# Design review: a minibinder for an alphaproteobacterial SH3b protein

The starting design is a 91-residue minibinder that sets two strands and two helices against an SH3b domain-containing protein from Alphaproteobacteria. Nothing here is measured in a lab: the structures and the effect of each substitution are computed predictions.

Target sequence: MATSASAGPTGAETGLPLPRFVSLSSDKVNVRAGPGTRYPIKWVFVRQGWPVEVIEEYELWRQIRDIEGAIGWVHRNLVSNRRTLIITDDVRAVYEEPDESSPVVLLAEPGVVGKLDECDGRWCEIEIAGLSGWLLASHFYGVYANEKIR

Starting design: NEPFNEVVEEDGEKVVRVKLKAKVSSSGSNVSDLINKLFSEMIKEYGEEAIKLGPKYMKKILAAGLTDETAPEFIAKLKEEFKADVIKALQ

Modelled complex:
Amino acid sequence: MATSASAGPTGAETGLPLPRFVSLSSDKVNVRAGPGTRYPIKWVFVRQGWPVEVIEEYELWRQIRDIEGAIGWVHRNLVSNRRTLIITDDVRAVYEEPDESSPVVLLAEPGVVGKLDECDGRWCEIEIAGLSGWLLASHFYGVYANEKIR
Amino acid sequence: NEPFNEVVEEDGEKVVRVKLKAKVSSSGSNVSDLINKLFSEMIKEYGEEAIKLGPKYMKKILAAGLTDETAPEFIAKLKEEFKADVIKALQ
């Protein structure tokens, strides 16, 4: 018997948590007013790897919420469970170690997308522009407060 | 080959900045915006029941041949029908 390991809401189609971060798996993702191609397109994402939250599931469709809070529906094939991030607010430093006194690997301006590898709850190991380093979890969109990954 | 970002050197540091936007908003018609608003609001409020009835109401919209001038009143009236249908289905 499952021991209530799934304490929060889960997607009816996948059994995965809701909400959860995913990333766009295509460089053209039509975001629609409802779950189906008969619904009109609200906007289009053109950046593969852009992070969004899945907040509902219906058949082959996922309702997503983006960094601006905008909501719409995409086909399940257009999202991936691979985690990514968007730098927020200010220019942010990525460090060689999870320590603000360690050398800076790079600086990233708001809006830059990176790959998210692991998180210890405060720091995440990430990759931007082919370079790996450590970034404070509070400096980007794409991770929940105190989330541990890997 | 990275069209969205650029990497530059400033004061001995690598700086990565955004070059292209990730989101392309439709410059959409008023009709399209009203339709999007209708379905977004109904699905937010009523969930699955609105989703099930969505095709019925999308079909009515397409048949109406709406223009910017006719759409606001038609969509407002249609929303009331849609709400009534959803409420009846939830009994």
């Amino acid at each position: 018997m499952a021991t209530s390991a799934s304490a929060g809401p889960t997607g009816a189609e996948t059994g995965l948590p809701l909400p959860r971060f995913v990333s766009l798996s295509s460089d053209k993702v039509n975001v629609r007013a409802g779950p189906g191609t008969r619904y009109p397109i609200k906007w289009v994402f053109v950046r593969q790897g852009w992070p969004v939250e899945v907040i509902e599931e219906y058949e082959l469709w996922r309702q997503i919420r983006d960094i601006e809070g905008a909501i719409g529906w995409v086909h399940r094939n257009l999202v991936s469970n691979r985690r990514t991030l968007i730098i927020t607010d200010d220019v942010r430093a990525v460090y060689e170690e999870p320590d603000e006194s360690s050398p800076v690997v790079l600086l990233a301006e708001p809006g830059v997308v990176g790959k998210l590898d692991e998180c210890d709850g405060r720091w995440c190991e990430i990759e931007i522009a082919g370079l790996s380093g450590w970034l404070l979890a509070s400096h980007f969109y794409g991770v929940y407060a105190n989330e541990k990954i890997r | 080959n990275e069209p969205f970002n650029e990497v530059v050197e400033e004061d001995g540091e690598k700086v990565v900045r955004v070059k292209l936007k990730a989101k392309v908003s439709s410059s959409g018609s008023n009709v399209s915006d009203l339709i999007n608003k209708l379905f977004s609001e109904m699905i937010k409020e009523y969930g699955e029941e609105a989703i099930k009835l969505g095709p019925k109401y999308m079909k009515k919209i397409l048949a109406a041949g709406l223009t910017d001038e006719t759409a606001p009143e038609f969509i407002a009236k249609l929303k009331e029908e849609f709400k009534a249908d959803v409420i009846k289905a939830l009994q």

The binder's second strand pairs with the target backbone at Leu107 and Glu109, while its third strand and the preceding loop pair with target Val44 and Val46. Its first two helices cover a surface that includes target Tyr39, Pro40, Lys42, Tyr58 and Trp73. Its N-terminal loop lies beside target Arg47.

## Step 1: V24P

V24P changes a third-strand valine that forms a backbone hydrogen bond with target Val44 and rests against target Val46. The variant shows a predicted loss of affinity, so the starting design remains the current lead.

No reliable bound pose emerges. Proline lacks an amide hydrogen and fits poorly within a strand, so it probably disrupts the pairing.

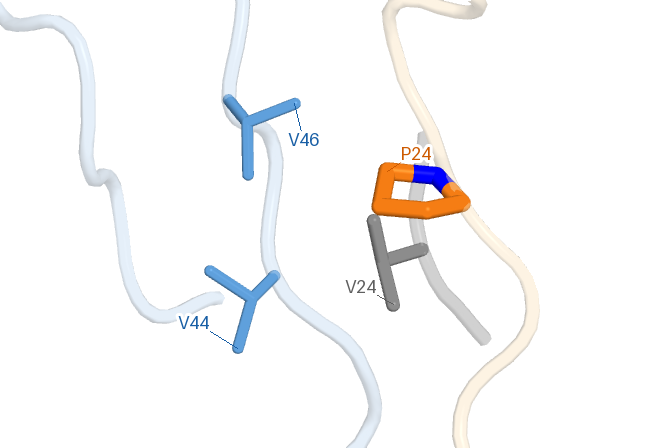
V24P beside target Val44 and Val46, with the old side chain in gray, the new one in orange and target residues in blue. Dashes in these pictures mark polar contacts in a single prediction; the text counts only contacts that most of the models share.

## Step 2: K23Y

On the same strand, K23Y replaces a lysine that lies against target Trp43 and Phe45 and forms salt bridges with target Asp66 and Glu68. The mutant's predicted binding is diminished, and Lys23 stays.

The binder cannot be placed with confidence. Tyrosine might suit the aromatic neighbours, but it offers the acidic pair no positive charge, which is the likely cost.

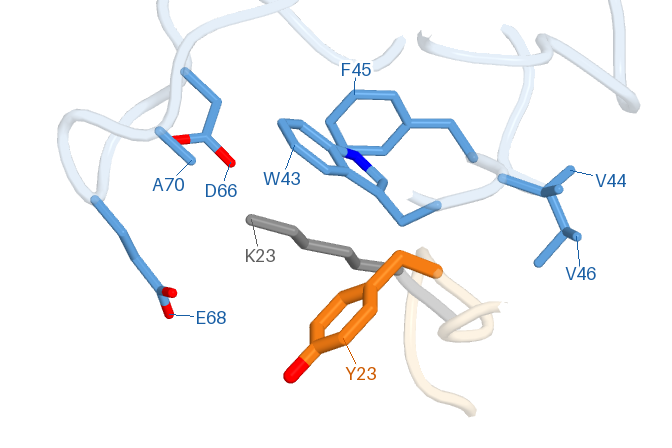
K23Y among target Trp43, Phe45, Asp66 and Glu68.

## Step 3: E48K

E48K reverses the charge of a second-helix residue that leans on target Tyr58. Predicted affinity following E48K turns out higher, and this variant becomes the current lead.

Lys48 makes no consistent contact with the target here, so direct contacts do not explain the gain. Target Glu56 is nearby, and relief of charge repulsion is one possibility.

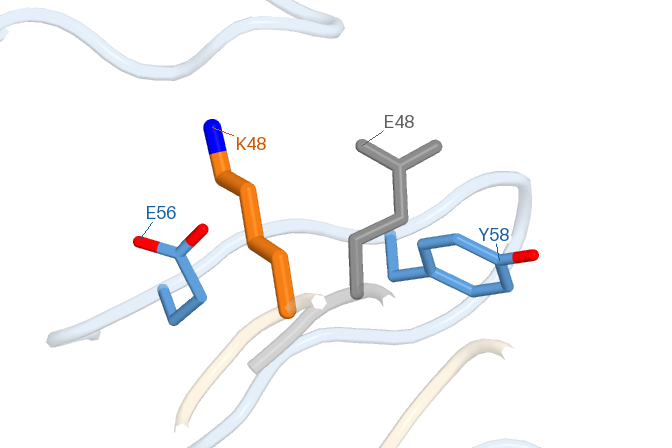
E48K with target Glu56 and Tyr58.

## Step 4: F4Y

F4Y adds a hydroxyl to the N-terminal loop ring that sits against target Val46 and Arg47. Once it is in the sequence, affinity is expected to be about the same, and the lead keeps Phe4.

Tyr4 stays against target Arg47 and hydrogen-bonds to the backbone of target Gln48, but no longer packs against Val46. The exchange appears roughly even.

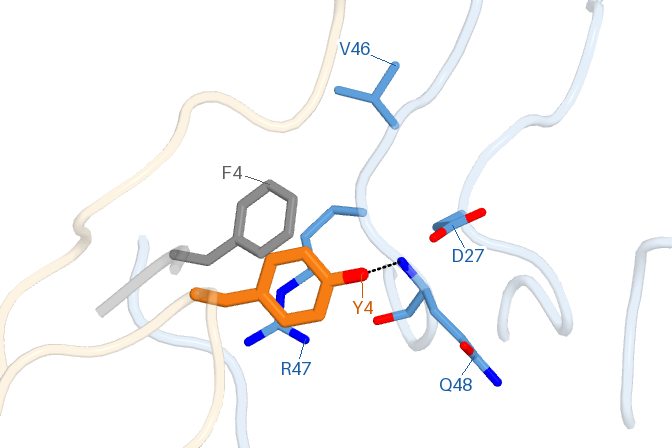
F4Y with target Val46, Arg47 and Gln48.

## Step 5: R17K

R17K alters a second-strand arginine that lies against target Glu109 and forms a salt bridge with it. With this substitution, the binder is predicted to grip about as tightly as the current lead, which retains Arg17.

Lys17 still touches Glu109, without the salt bridge. Binder Val16 gains packing against target Ala108, and binder Val18 a backbone hydrogen bond to target Glu109, which may compensate.

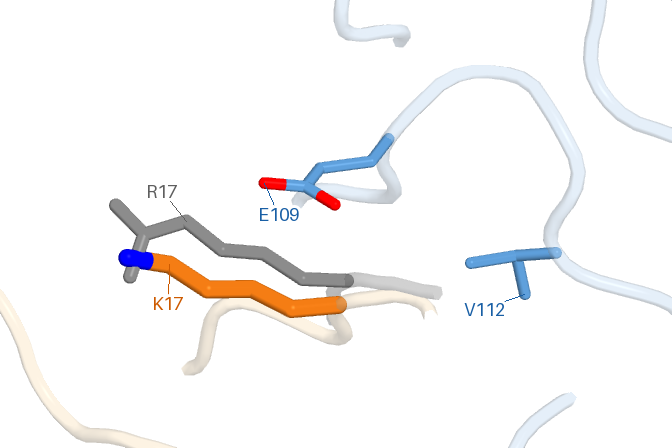
R17K with target Glu109 and Val112.

## Step 6: S40E and I51E

S40E replaces a first-helix serine hydrogen-bonded to target Lys42, and I51E a second-helix isoleucine nestled against target Pro35, Tyr58 and Trp73. Their predicted effect on affinity is strongly detrimental, and neither is kept.

The variant has no dependable pose. Forcing a carboxylate into a hydrophobic patch at position 51 is a plausible cause, although this step cannot separate the substitutions.

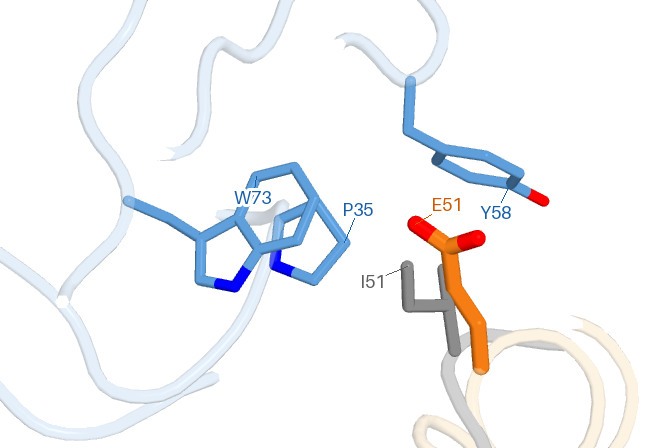
I51E with target Pro35, Tyr58 and Trp73, the variant overlaid on the earlier design's pose.

## Step 7: A22G and G54R

A22G trims a loop alanine that pairs with the backbone of target Val46 and contacts target Arg47 and Trp50. G54R enlarges a second-helix glycine that only grazes target Tyr39. The variant shows a large predicted loss of affinity and is set aside.

Its placement on the target is uncertain. Gly22 may lose packing and loosen the loop, while Arg54 may crowd the helix face. Either or both could be responsible.

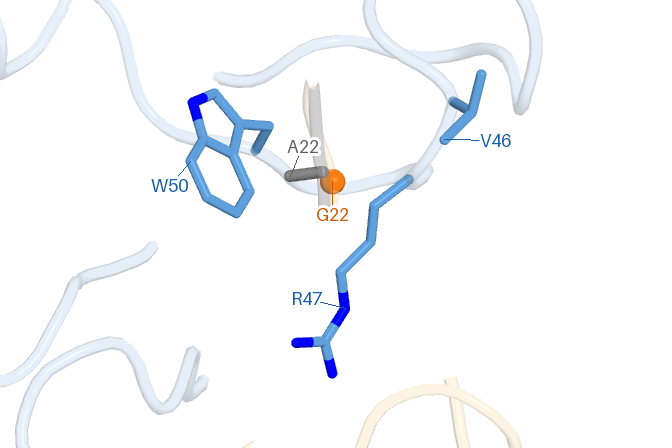
A22G with target Val46, Arg47 and Trp50.

## Step 8: K14G

K14G removes the side chain of a second-strand lysine that, in the current lead, touches target Leu106 and pairs with the backbone of target Leu107. The mutant's modelled binding is greatly diminished, so Lys14 stays.

No convincing complex is predicted. Glycine can make the same backbone hydrogen bond, so the likelier causes are lost side-chain packing and a more flexible strand.

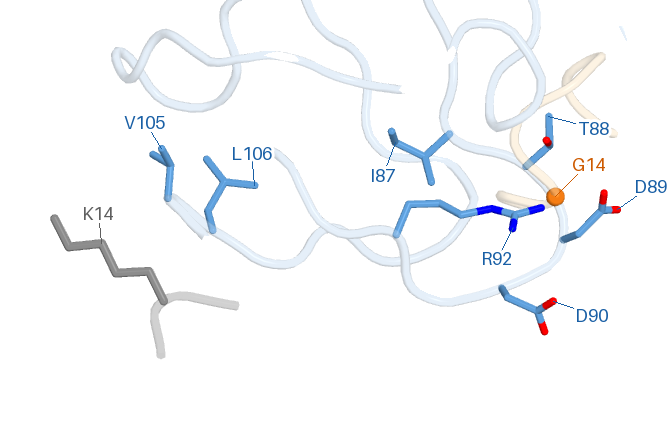
K14G overlaid on the earlier design's pose, with target Asp89, Asp90, Val105 and Leu106 among the residues drawn.

## Step 9: I35F

I35F puts an aromatic ring in place of a first-helix isoleucine that rests on target Pro40. Computed affinity following I35F turns out lower, and the lead keeps Ile35.

Phe35 loses the proline contact and only brushes target Ala33. The larger, flatter side chain probably cannot use the space that isoleucine occupies.

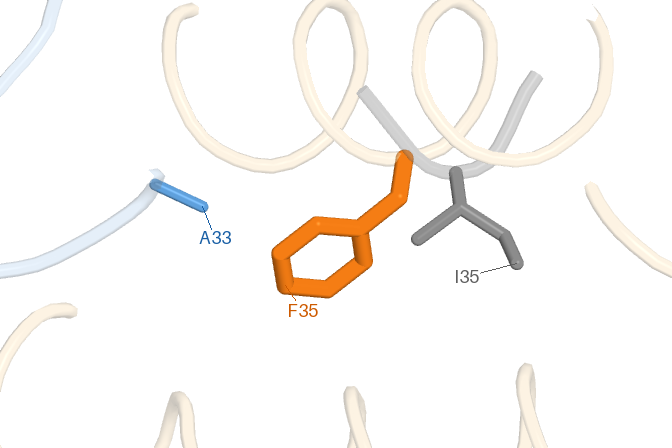
I35F near target Ala33, with the old binder overlaid on the new pose.

## Step 10: F39Q

One helical turn along, F39Q replaces a phenylalanine that packs against target Tyr39. Once it is in the sequence, affinity is expected to be lower, and the binder keeps Phe39.

Gln39 hydrogen-bonds to the backbone of target Ala33 but gives up the tyrosine contact. The new bond apparently does not repay the loss of packing between aromatic rings.

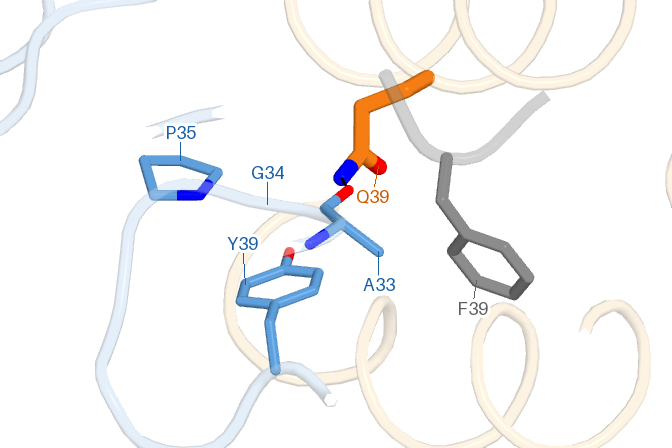
F39Q with target Ala33, Gly34, Pro35 and Tyr39, the old binder overlaid on the new pose.

## Step 11: K14A and K23S

K14A shortens the binder lysine beside target Leu106 and Leu107. K23S shortens the one that crosses target Trp43 and Phe45 to reach Asp66 and Glu68. With both made, the binder is predicted to grip far more loosely than the current lead, and both are dropped.

No trustworthy pose results. Lost packing at both sites and lost salt bridges at position 23 would fit the earlier steps, but each substitution's share is unknown.

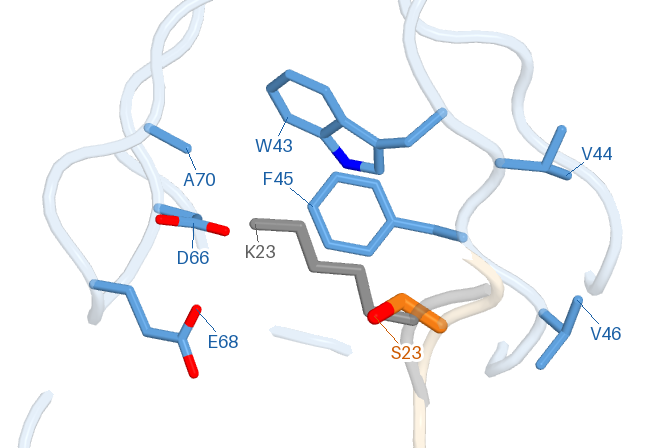
K23S with target Trp43, Phe45, Asp66 and Glu68.

## Step 12: K23I

K23I puts a branched hydrocarbon in place of the lysine serving that same aromatic and acidic patch. The predicted effect on affinity is strongly detrimental, and the lead is unchanged.

Again the binder finds no reliable position. Isoleucine favors strands, so strand propensity and hydrophobicity seem insufficient here. Like tyrosine and serine, it lacks the flexible chain and positive tip that suit target Asp66 and Glu68.

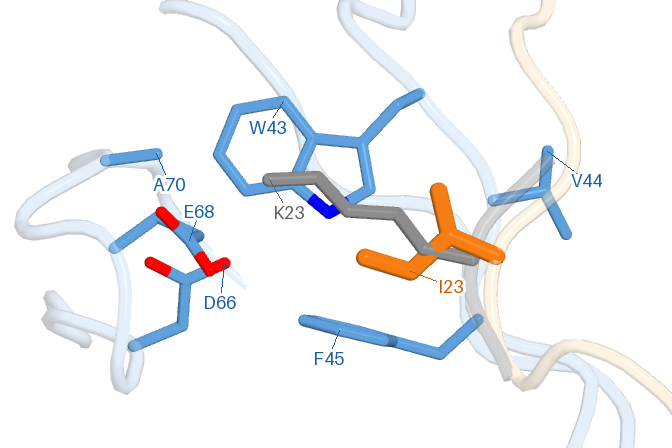
K23I beside target Trp43, Phe45, Asp66 and Glu68.

## Step 13: S40D

S40D places a short acidic side chain where the first-helix serine hydrogen-bonds to target Lys42. The variant shows a predicted gain in affinity and becomes the current lead, carrying E48K with it.

Asp40 forms a salt bridge with Lys42, and the added charge attraction probably explains the gain. This points suspicion in step 6 toward I51E, although the longer glutamate at position 40 is not tested alone.

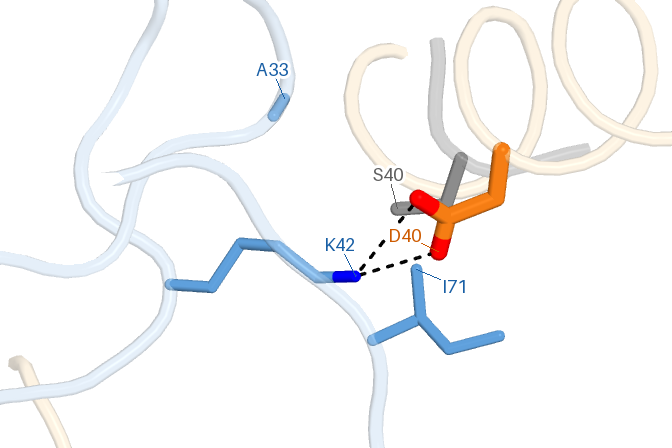
S40D with target Ala33, Lys42 and Ile71.

## Step 14: E2D and N5Q

E2D shortens an N-terminal glutamate that pairs with target Arg47 in the starting design but has no stable contact in the current lead. N5Q lengthens a first-strand asparagine that scarcely reaches target Arg47, Val112 and Val113. The double mutant's predicted binding is enhanced, and both substitutions join the lead.

Asp2 forms a salt bridge with target Arg47. Gln5 hydrogen-bonds to that arginine and to the backbone of target Val113, and packs against target Val112. Binder Lys14 loses contact with target Leu131. The new network plausibly outweighs that loss, but neither substitution can be credited alone.

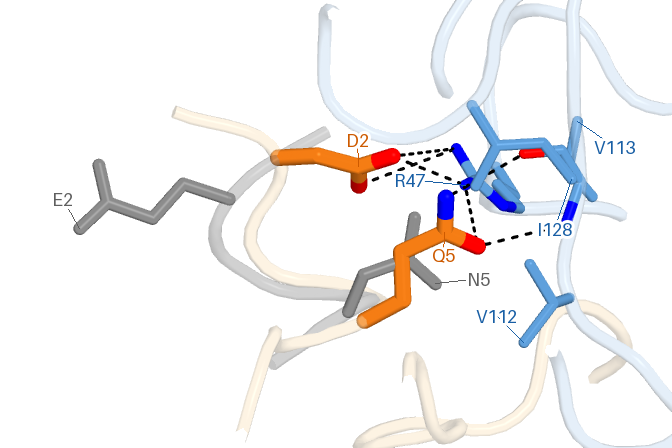
E2D and N5Q with target Arg47, Val112, Val113 and Ile128.

## Step 15: I43Q

I43Q introduces an amide in the first helix, where isoleucine now makes only glancing contact with target Ala33, Gly34, Gln63 and Trp73. Predicted affinity following I43Q turns out much higher, making this the current lead.

Gln43 hydrogen-bonds to target Trp73 and to the backbone of target Ala33. Elsewhere, binder Lys14 regains target Leu131, and binder Asn36 loses its packing against Ala33. Glutamine probably succeeds by satisfying polar groups that a loosely fitting hydrocarbon cannot.

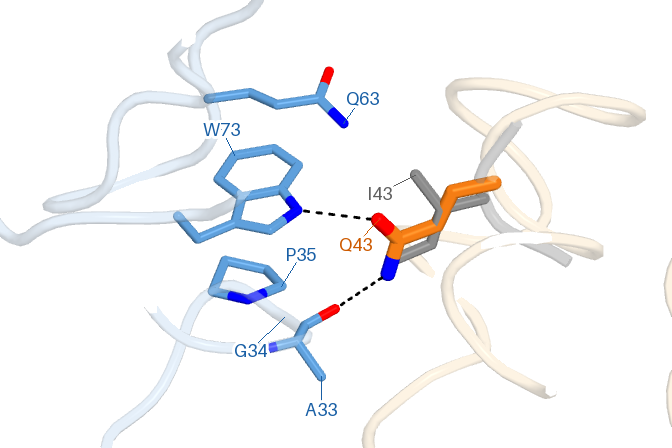
I43Q with target Ala33, Gly34, Gln63 and Trp73.

## Step 16: K52V

K52V shortens and neutralizes a second-helix lysine that lies against target Tyr58. Once it is in the sequence, affinity is expected to be essentially unchanged, and Lys52 stays.

Val52 hardly reaches the tyrosine, and a salt bridge that binder Lys48 makes with target Glu56 in the current lead is lost. The contacts do not explain why these losses cost so little.

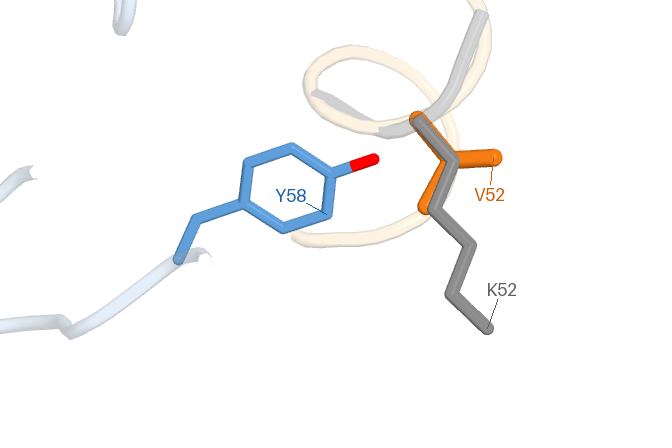
K52V beside target Tyr58.

## Step 17: A22F and S26L

A22F enlarges the loop alanine that meets target Val46, Arg47 and Trp50. S26L replaces a loop serine that touches target Ile41 and hydrogen-bonds to its backbone. With both made, the binder is predicted to grip far more loosely than the current lead, so neither is carried forward.

Phe22 keeps the alanine's backbone bond and packing partners. Leu26 contacts target Ile41 and Val44 but loses the hydrogen bond. That loss, or strain from the added bulk, may contribute, though the contacts do not fully account for so large a drop.

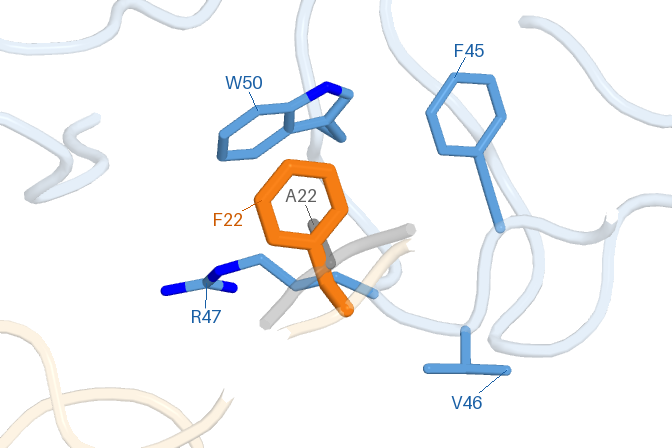
A22F with target Phe45, Val46, Arg47 and Trp50.

## Step 18: K52H

K52H puts an imidazole ring in place of the binder lysine next to target Tyr58. No appreciable effect on affinity is expected, and the current lead stands.

His52 keeps the tyrosine contact. Since lysine, valine and histidine fare alike, this position probably contributes little that is specific.

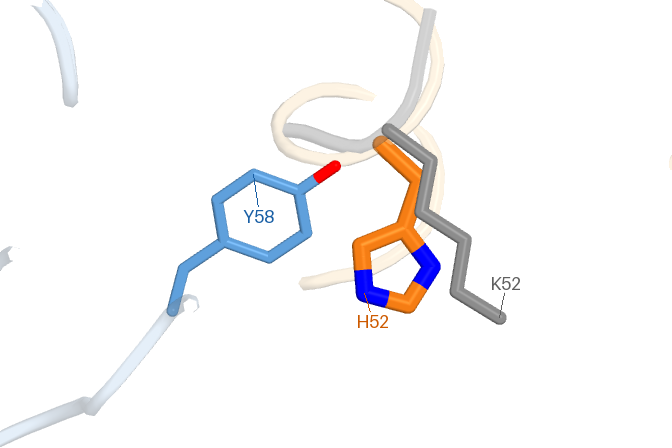
K52H beside target Tyr58.

## The design with E2D, N5Q, S40D, I43Q and E48K

The best design in the series is the lead from step 15. Its interface is confidently modelled, and its predicted binding is far stronger than that of the starting design.

Final sequence: NDPFQEVVEEDGEKVVRVKLKAKVSSSGSNVSDLINKLFDEMQKEYGKEAIKLGPKYMKKILAAGLTDETAPEFIAKLKEEFKADVIKALQ

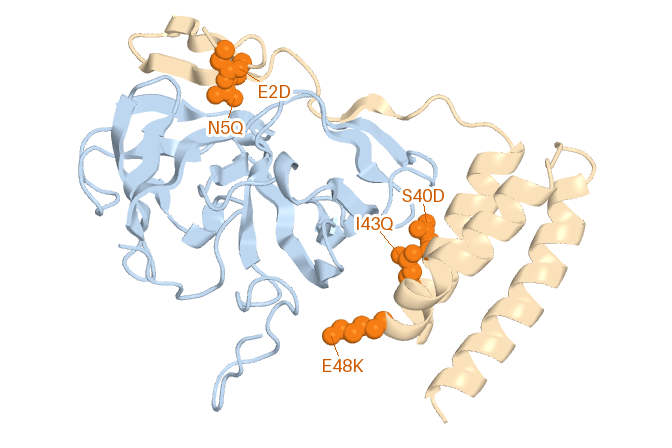
The whole final complex, with the target in pale blue, the binder in pale orange and side chains that differ from the start as orange spheres.

## What this target wants from a binder

The predictions favor backbone pairing along two target edges: binder Lys14 and Val16 along target Leu107 to Glu109, and binder Ala22 and Val24 along target Val44 to Val46. They favor keeping lysine at position 14, and at position 23, where it crosses the target's aromatic rings to reach Asp66 and Glu68.

On the helices, they favor hydrophobic side chains where packing is close: binder Ile35 on target Pro40, Phe39 on target Tyr39 and probably Ile51 on target Tyr58 and Trp73. Polar residues do well where they have partners, notably binder Gln43 at target Ala33 and Trp73, and binder Asp40 at target Lys42. Lysine is preferred to glutamate at position 48, near target Glu56, and binder Asp2 and Gln5 are favored as a pair around target Arg47. Binder positions 4, 17 and 52 tolerate the substitutions tried.

The predictions argue against proline or glycine in the pairing strands, an uncharged residue at binder position 23, phenylalanine at 35 and glutamine at 39. On the weaker evidence of paired substitutions, they also suggest avoiding an acid at position 51, glycine at 22, and extra bulk at 22, 26 or 54.